Q: The target is a SpoIIAA-like protein from Hymenobacter, possibly a single domain of it: MQNAPPAQLLALEDDQGSALAEYSIFPDEGLLCVRWHGHLTGAEIVKGVQQGSHWRDQFAYSLILNDKSDTSGDWSEALPWLQYEWLPLALEAGVKAMAYVFSPDRENRFASQTFVNALRPHMAIEVFEDLDLAMAWLRQQRCPENSRPAASFPEQ

The starting design is a minibinder of 67 residues: MTKKEIALKILKYFFENPEDMSEEEKAQVKYAFERVKKSDMPDDRIVLTLKILLSFLGKPEFYPFLE

Structure prediction before any mutation:
């Protein structure tokens, strides 16, 4: 793996003191990584995004890795907030691509798929089961002439 | 008309004509309406917010009203 370590890291906890989300920024790549943990609710998604916002606003990035692989639970009640409060600001800030790593949990995957579908008209977005494939795809988005959809994973 | 006034008129139309919309679609119209009505957004953000909603609803024929 040839990635540099993150320049900055923010770790957030839920109300029980357990890991909720970890933000990493890679300024040379214009890449923000967020990795979520635990049983998620809509309220926790909104909280985790809001609590990270002042930190994220210090950096410029156009690429997002959104990793839900270690999560469960239906967070779909956050979808209007994400679409109408987060998304306009993200697009204004220059976000152009997201690689989304799905959870194995059925309810979490449904909420994630709804979110991915809502974002697809506005940015390059692809779904992955494998973090290395997600990262390879994101690097291609840095060079628009080479941008291509990642290979789809078969449905289980 | 300002972008805000145009956006609110479009949103009010969908809010008042809910037939054929799913519960999710109605909830998003309501959320977007309140967001635009109560916030002091710049015009570009209002237009972007409306385009996001209209894309979700599958109603791109409304885009010209925002221009």
């Amino acid at each position: 793996m040839q990635n540099a370590p993150p320049a900055q890291l923010l770790a957030l906890e839920d109300d029980q003191g357990s890991a909720l989300a970890e933000y990493s920024i890679f300024p040379d790549e214009g890449l923000l990584c967020v990795r979520w943990h635990g049983h998620l609710t809509g309220a926790e998604i909104v909280k985790g995004v809001q609590q990270g916002s002042h930190w994220r606003d210090q950096f410029a990035y156009s690429l997002i890795l959104n990793d839900k692989s270690d999560t469960s639970g239906d967070w779909s009640e956050a979808l209007p907030w994400l679409q109408y409060e987060w998304l306009p600001l993200a697009l204004e800030a220059g976000v152009k691509a997201m690689a989304y790593v799905f959870s194995p949990d059925r309810e979490n995957r449904f909420a994630s798929q709804t979110f991915v579908n809502a974002l697809r008209p506005h940015m390059a977005i692809e779904v992955f089961e494998d973090l290395d494939l997600a990262m390879a795809w994101l690097r291609q988005q840095r060079c628009p002439e080479n941008s291509r959809p990642a290979a789809s994973f078969p449905e289980q | 008309m300002t972008k805000k006034e145009i956006a609110l008129k479009i949103l009010k139309y969908f809010f008042e004509n809910p037939e054929d919309m799913s519960e999710e679609e109605k909830a998003q119209v309501k959320y977007a309406f309140e967001r635009v009505k109560k916030s002091d957004m710049p015009d570009d953000r209002i237009v972007l917010t409306l385009k996001i909603l209209l894309s979700f609803l599958g109603k791109p024929e409304f885009y010209p009203f925002l221009e």

Where do they meet?

A: All structures and binding effects here are predicted by computation, not measured in a laboratory. The site is a helical surface of the target, running from Leu79 to Glu92 and extending to Thr114, Ala118, Pro121 and His122. From the binder's helix 2, Gln28, Tyr31, Ala32 and Arg35 gather around target Tyr84 and its neighbours. From helix 3, Arg45 pairs with target Glu92, while Leu48, Ile52, Leu53 and Ser55 lie against mostly nonpolar side chains. The starting design is the first running best.

Q: What does the first candidate, p.Leu53Ile in helix 3, do?

A: It ranks worse, so Leu53 stays. Either side chain rests against target Tyr84, but with isoleucine the hydrogen bond from binder Arg35 to the Tyr84 backbone disappears. Isoleucine branches closer to the main chain, which may shift how the helices sit around the tyrosine.

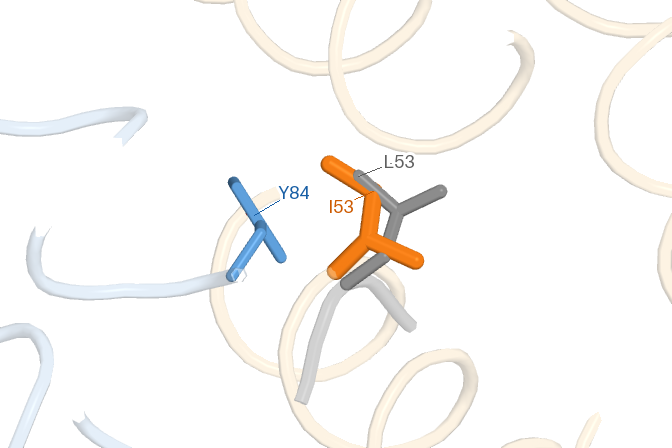
The p.Leu53Ile substitution beside target Tyr84, with the old side chain gray, the new one orange and target residues blue. Dashes in these pictures mark polar contacts in a single prediction; the discussion ignores those that don't recur across predictions.

Q: And p.Ile52His, one position earlier?

A: It is predicted to impair binding severely and is dropped. Ile52 nestles among target Tyr84, Leu87, Pro88 and His122, whereas the histidine candidate has no reliable bound position. A flat, polar ring probably suits this largely hydrophobic hollow poorly.

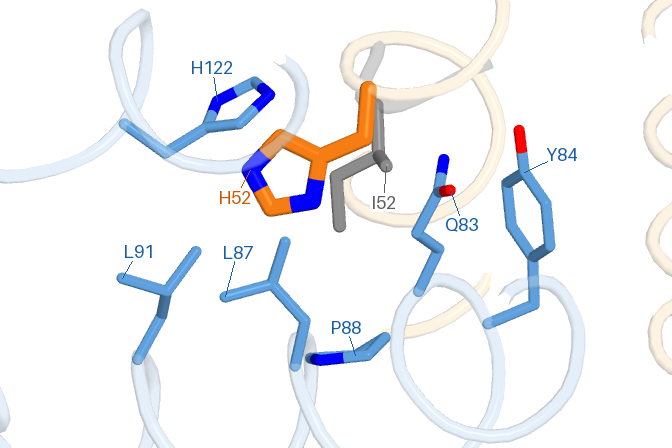
The p.Ile52His substitution overlaid on the earlier pose, among target Tyr84, Leu87, Pro88 and His122.

Q: How does p.Ser55Trp, also in helix 3, fare?

A: Far worse than the running best, so serine remains. The small Ser55 touches target Pro121; with tryptophan, the binder cannot be placed with confidence. There may be too little room for so large a ring.

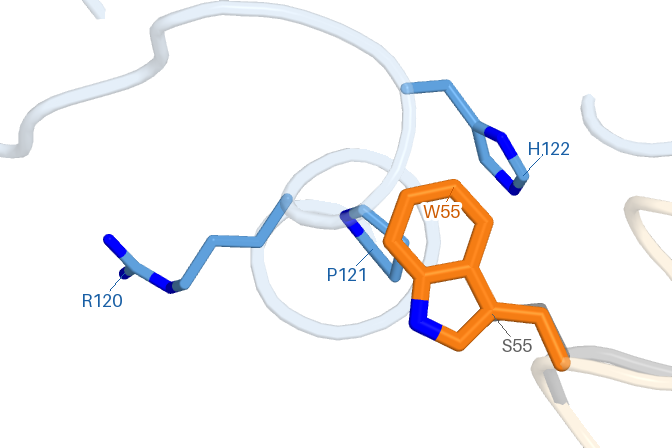
The p.Ser55Trp substitution overlaid on the earlier pose, near target Arg120, Pro121 and His122.

Q: What about p.Arg35Lys in helix 2?

A: The modelled interaction gets stronger, and this becomes the running best. Arg35 hydrogen-bonds to the backbone of target Tyr84 and lies against Glu85. Lys35 gives up that bond, contacts both residues and forms a salt bridge with Glu85. Both side chains are positive, so the gain probably comes from where lysine places its charge.

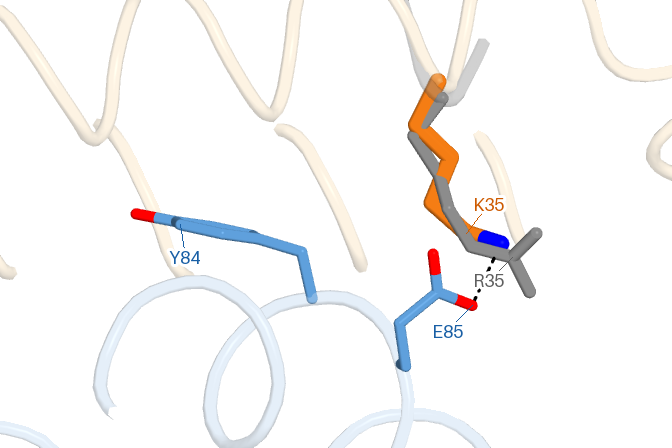
The p.Arg35Lys substitution with target Tyr84 and Glu85.

Q: What happens with p.Ser55Ile?

A: Predicted binding is weaker, and Ser55 is kept. Isoleucine meets target Pro121 just as serine does, so the contacts leave the loss unexplained. Taken with the tryptophan result, it suggests that this position disfavors added hydrophobic bulk.

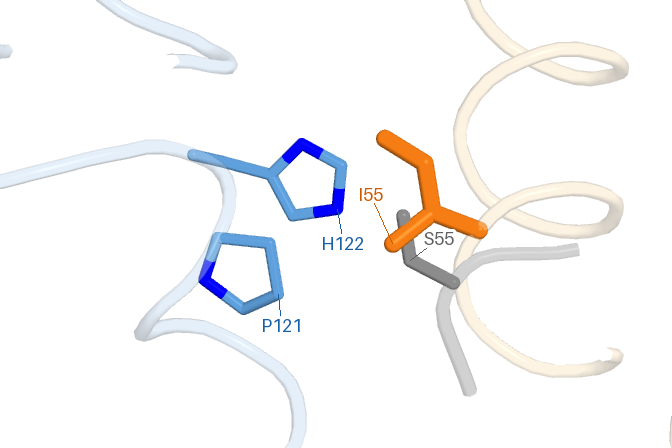
The p.Ser55Ile substitution beside target Pro121 and His122.

Q: How does p.Glu24Tyr in helix 2 compare?

A: It ranks worse and is set aside. Glu24 only grazes target Leu79 and Thr114, and tyrosine does no more than brush Leu79 and Gln83. Meanwhile binder Ala32 loses touch with target Tyr84. The ring seems to find no snug surface and may nudge the helix.

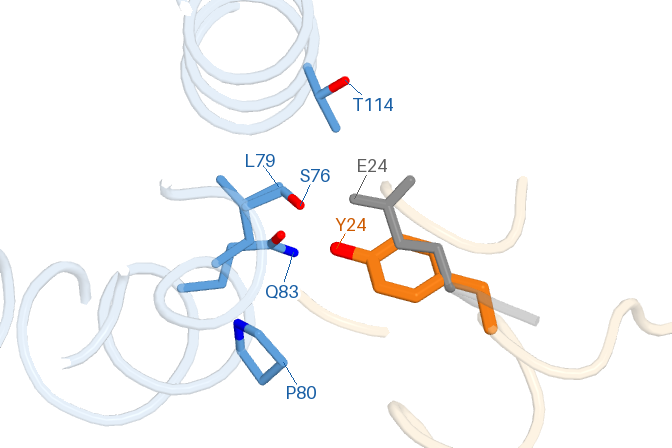
The p.Glu24Tyr substitution near target Leu79, Gln83 and Thr114.

Q: What comes of p.Tyr31Glu together with p.Lys35Arg, both in helix 2?

A: The modelled interaction gets much weaker, and neither is kept. No dependable complex emerges. In the running best, Tyr31 spreads across target Pro80, Trp81, Tyr84 and Glu85 and hydrogen-bonds to Glu85, which also pairs with binder Lys35. Glutamate would remove the ring and put a negative charge beside Glu85. It is the likelier cause, since the starting design binds in the model with Arg35, but it is not tried alone.

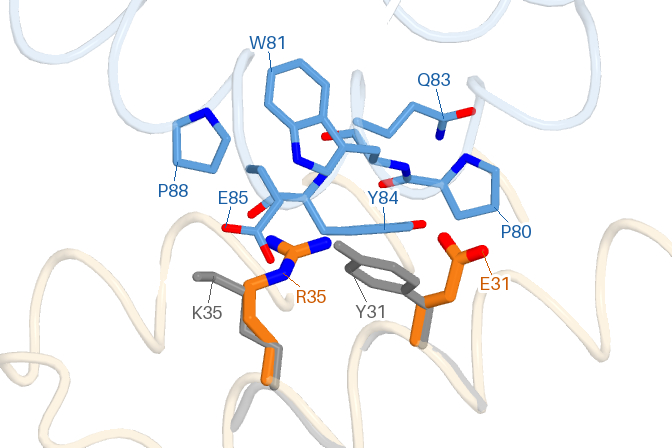
The p.Tyr31Glu and p.Lys35Arg substitutions overlaid on the earlier pose, near target Pro80, Trp81, Tyr84 and Glu85.

Q: And p.Tyr31Gln with p.Arg45Tyr, one in each contacting helix?

A: This pair ranks far worse and is discarded. Its placement on the target is uncertain, so there are no new contacts to read. Glutamine removes the broad ring at position 31. Tyrosine replaces Arg45, which lies along target Leu89 and Glu92 and forms a salt bridge with the latter. Either loss, or both, could be responsible.

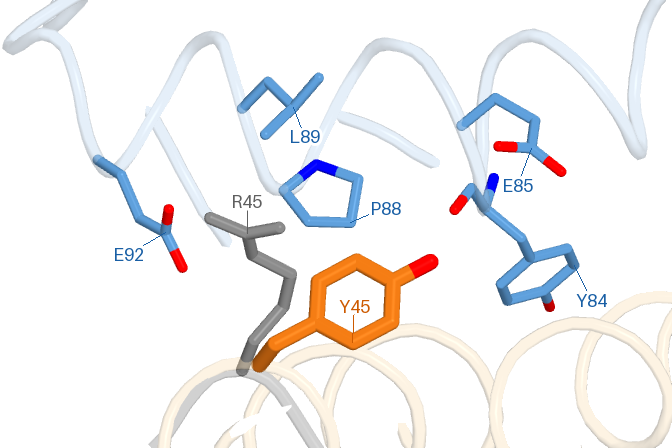
The p.Arg45Tyr substitution overlaid on the earlier pose, near target Pro88, Leu89 and Glu92.

Q: What does p.Tyr31Phe do on its own?

A: Predicted binding is about the same, and the running best keeps Tyr31. Phenylalanine covers the same target residues, Pro80, Trp81, Tyr84 and Glu85, but has no hydroxyl to bond with Glu85. The aromatic ring therefore appears to matter more than that hydrogen bond.

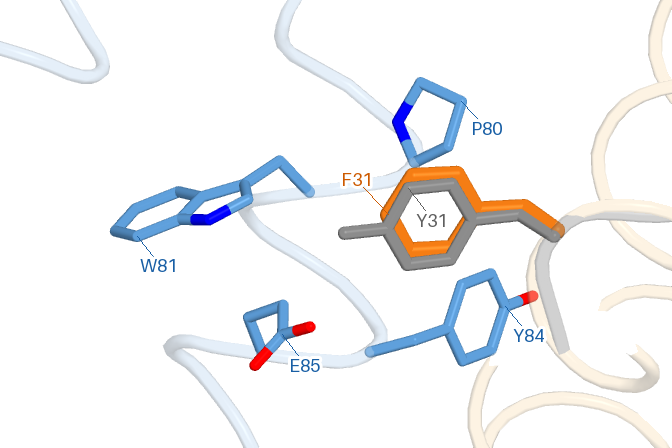
The p.Tyr31Phe substitution against target Pro80, Trp81, Tyr84 and Glu85.

Q: How does p.Glu24Leu combined with p.Ile52His fare?

A: Predicted binding is far weaker, and both are dropped. The model settles on no trustworthy arrangement. Glu24 only skims the target, while Ile52 here contacts target Gln83, Tyr84, Leu87, Pro88 and His122. Histidine at 52 has a similar effect alone, so it could account for the result; leucine's own effect is unknown.

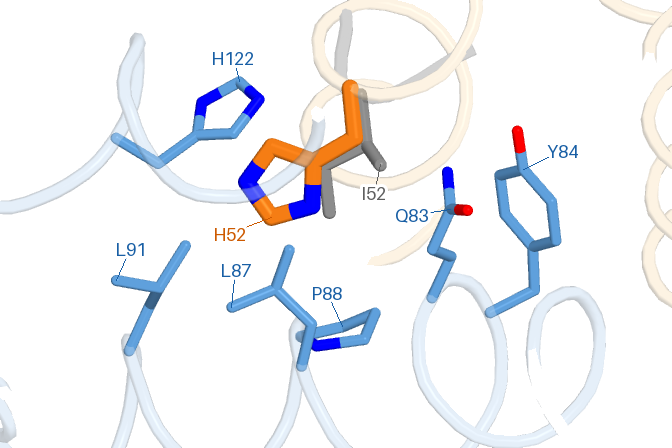
The p.Ile52His substitution overlaid on the earlier pose, among target Gln83, Tyr84, Leu87, Pro88 and His122.

Q: What about p.Gln28His in helix 2?

A: It is predicted to improve binding greatly and becomes the running best. Gln28 contacts target Pro80 and Tyr84 and hydrogen-bonds to Gln83 and Tyr84. Histidine keeps all of this except the Gln83 bond. Elsewhere, binder Ala32 parts from target Tyr84, and binder Ser55 from target Pro121. These contacts do not explain the gain, though a rigid ring may fit against proline and tyrosine better than a flexible amide does.

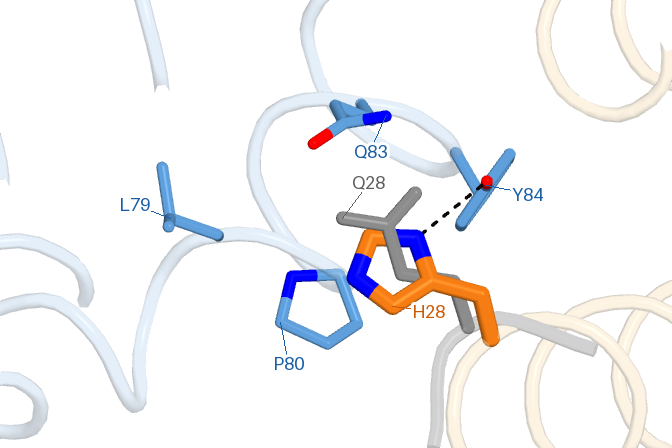
The p.Gln28His substitution near target Pro80, Gln83 and Tyr84.

Q: What follows from p.Asp44Leu plus p.Phe56Gln, both in helix 3?

A: The ranking hardly moves, and neither is adopted. Both original residues touch the target only lightly. Leu44 now rests against target Glu92, and Gln56 hydrogen-bonds to target Gln83. Binder Ala32 regains Tyr84, and binder Leu48 reaches Glu92. However, binder His28 loses Pro80, and binder Tyr31 loses Trp81 and its bond to Glu85. The gains and losses may cancel.

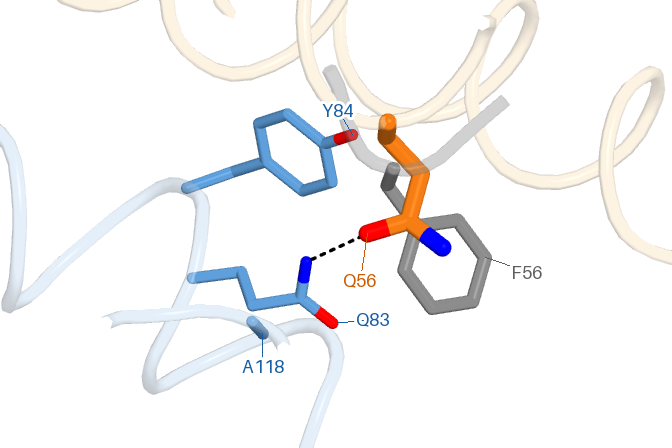
The p.Phe56Gln substitution near target Gln83, Tyr84 and Ala118.

Q: How does p.Arg45Met compare?

A: The modelled interaction gets much weaker, so Arg45 stays. Methionine still lies along target Leu89 and Glu92 and adds Pro88, but being uncharged it cannot form the salt bridge to Glu92. Binder Lys35 also trades its salt bridge with target Glu85 for a hydrogen bond to the Tyr84 backbone. Extra nonpolar contact apparently cannot replace the charge pairing.

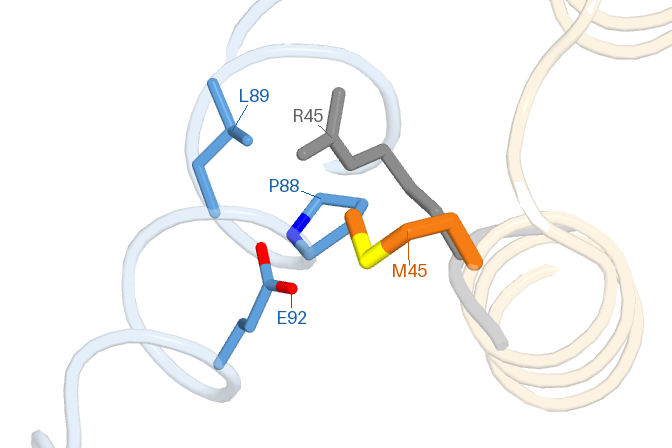
The p.Arg45Met substitution with target Pro88, Leu89 and Glu92.

Q: And p.Leu48Trp, a turn further along helix 3?

A: It ranks far worse, and leucine is retained. Both residues sit against target Pro88 and Leu91, but with tryptophan, binder Arg45 no longer fits closely against target Glu92. The larger ring reaches no new partner and may crowd its neighbour.

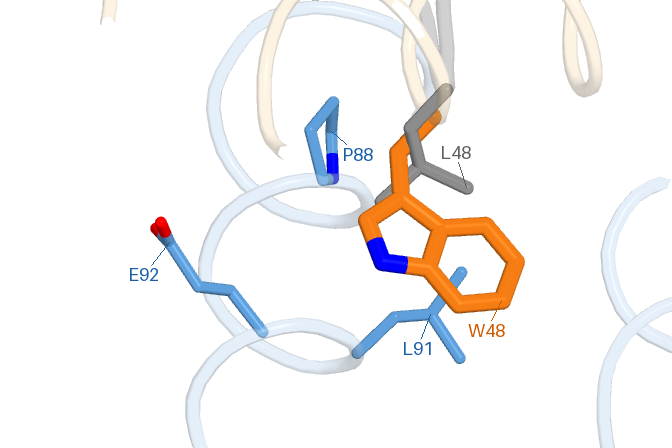
The p.Leu48Trp substitution near target Pro88, Leu91 and Glu92.

Q: What do p.Ala27Val and p.Ala32Val do together in helix 2?

A: Predicted binding is stronger, and both join the running best. Neither alanine has a steady target contact at this stage. Val32 settles against target Tyr84 and Val27 just reaches target Pro80, although binder Tyr31 loses contact with target Trp81. Slightly larger nonpolar side chains plausibly fill gaps, but neither is tried alone, so the credit belongs to the pair.

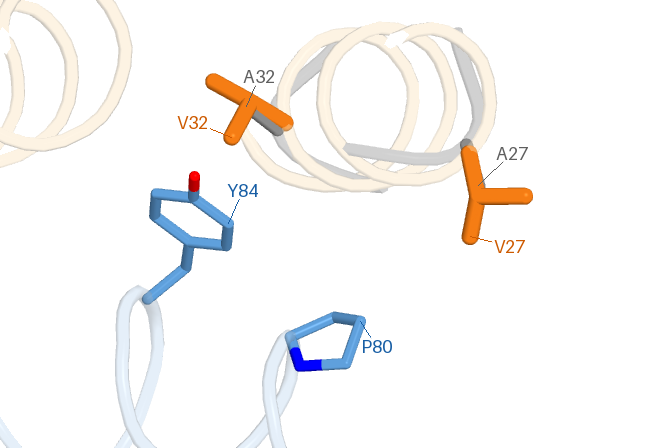
The p.Ala27Val and p.Ala32Val substitutions with target Pro80 and Tyr84.

Q: What about p.Lys9Glu in helix 1?

A: It ranks about level and is not carried forward. Neither side chain has a lasting contact with the target, which probably explains why reversing the charge matters so little.

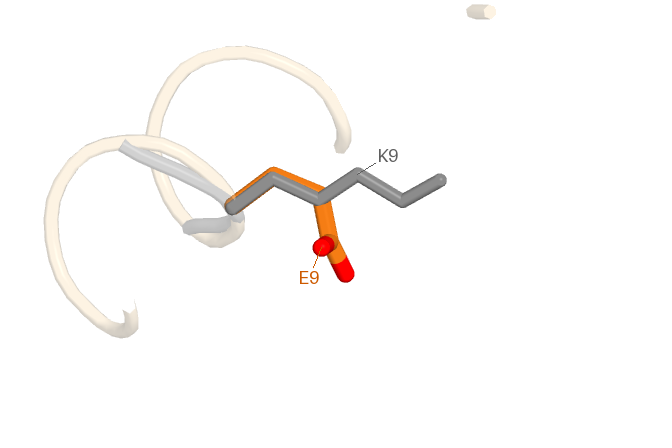
The p.Lys9Glu substitution, with no target residue close enough to draw.

Q: How does p.Asp44Ala fare?

A: The modelled interaction is essentially unchanged, and Asp44 remains. In this running best, aspartate makes no consistent contact with the target, and neither does alanine. Its charge seems unimportant to the interface, despite lying next to binder Arg45.

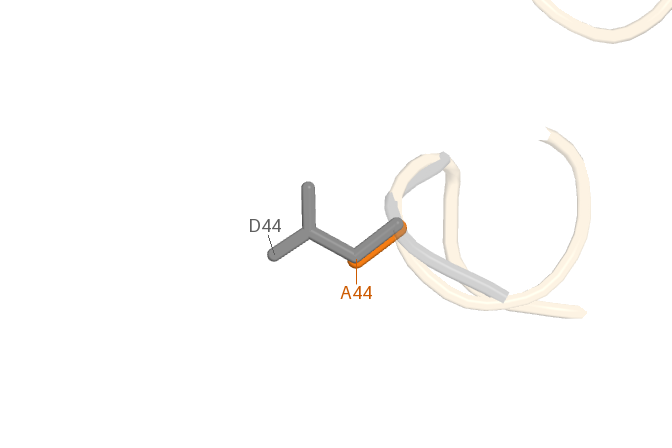
The p.Asp44Ala substitution, with no target residue near enough to show.

Q: And p.Lys51Arg in helix 3?

A: Predicted binding holds steady, and Lys51 stays. Both side chains merely brush target His122, so the exchange preserves the charge and a marginal contact.

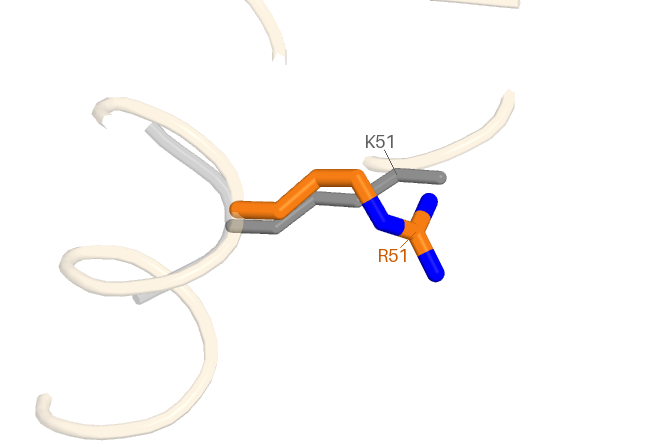
The p.Lys51Arg substitution, with no target residue within drawing range.

Q: Which design is best overall?

A: The one carrying p.Ala27Val, p.Gln28His, p.Ala32Val and p.Arg35Lys, all in helix 2. It ranks far better than the start, and its interface is predicted with confidence.

Its sequence is: MTKKEIALKILKYFFENPEDMSEEEKVHVKYVFEKVKKSDMPDDRIVLTLKILLSFLGKPEFYPFLE

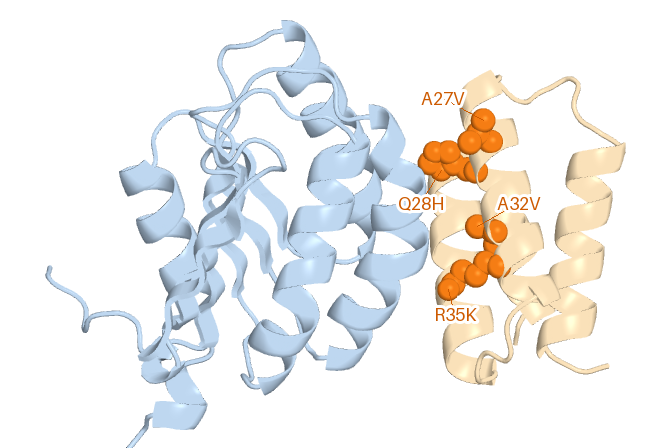
The final complex, with the target pale blue, the binder pale orange and the side chains that differ from the start as orange spheres.

Q: What does this target want from a binder?

A: The predictions favor close, mostly nonpolar packing around target Tyr84, which binder His28, Tyr31, Val32, Lys35, Thr49, Ile52 and Leu53 all contact. In the binder's helix 2, they favor histidine at 28, an aromatic ring at 31 with or without its hydroxyl, and valines at 27 and 32 as a pair. In helix 3, they favor medium-sized aliphatic side chains: Leu48 against target Pro88 and Leu91, Ile52 in the hollow reaching target His122, and leucine over isoleucine at 53.

They also favor positive charges facing the target's glutamates, with binder Lys35 paired to Glu85 and binder Arg45 to Glu92. The changes tried at binder positions 9, 44 and 51 make little difference. The predictions argue against tyrosine at 24, tryptophan at 48, histidine at 52, bulky hydrophobic residues at 55, losing the charge at 45 and, less certainly, giving up the ring at 31.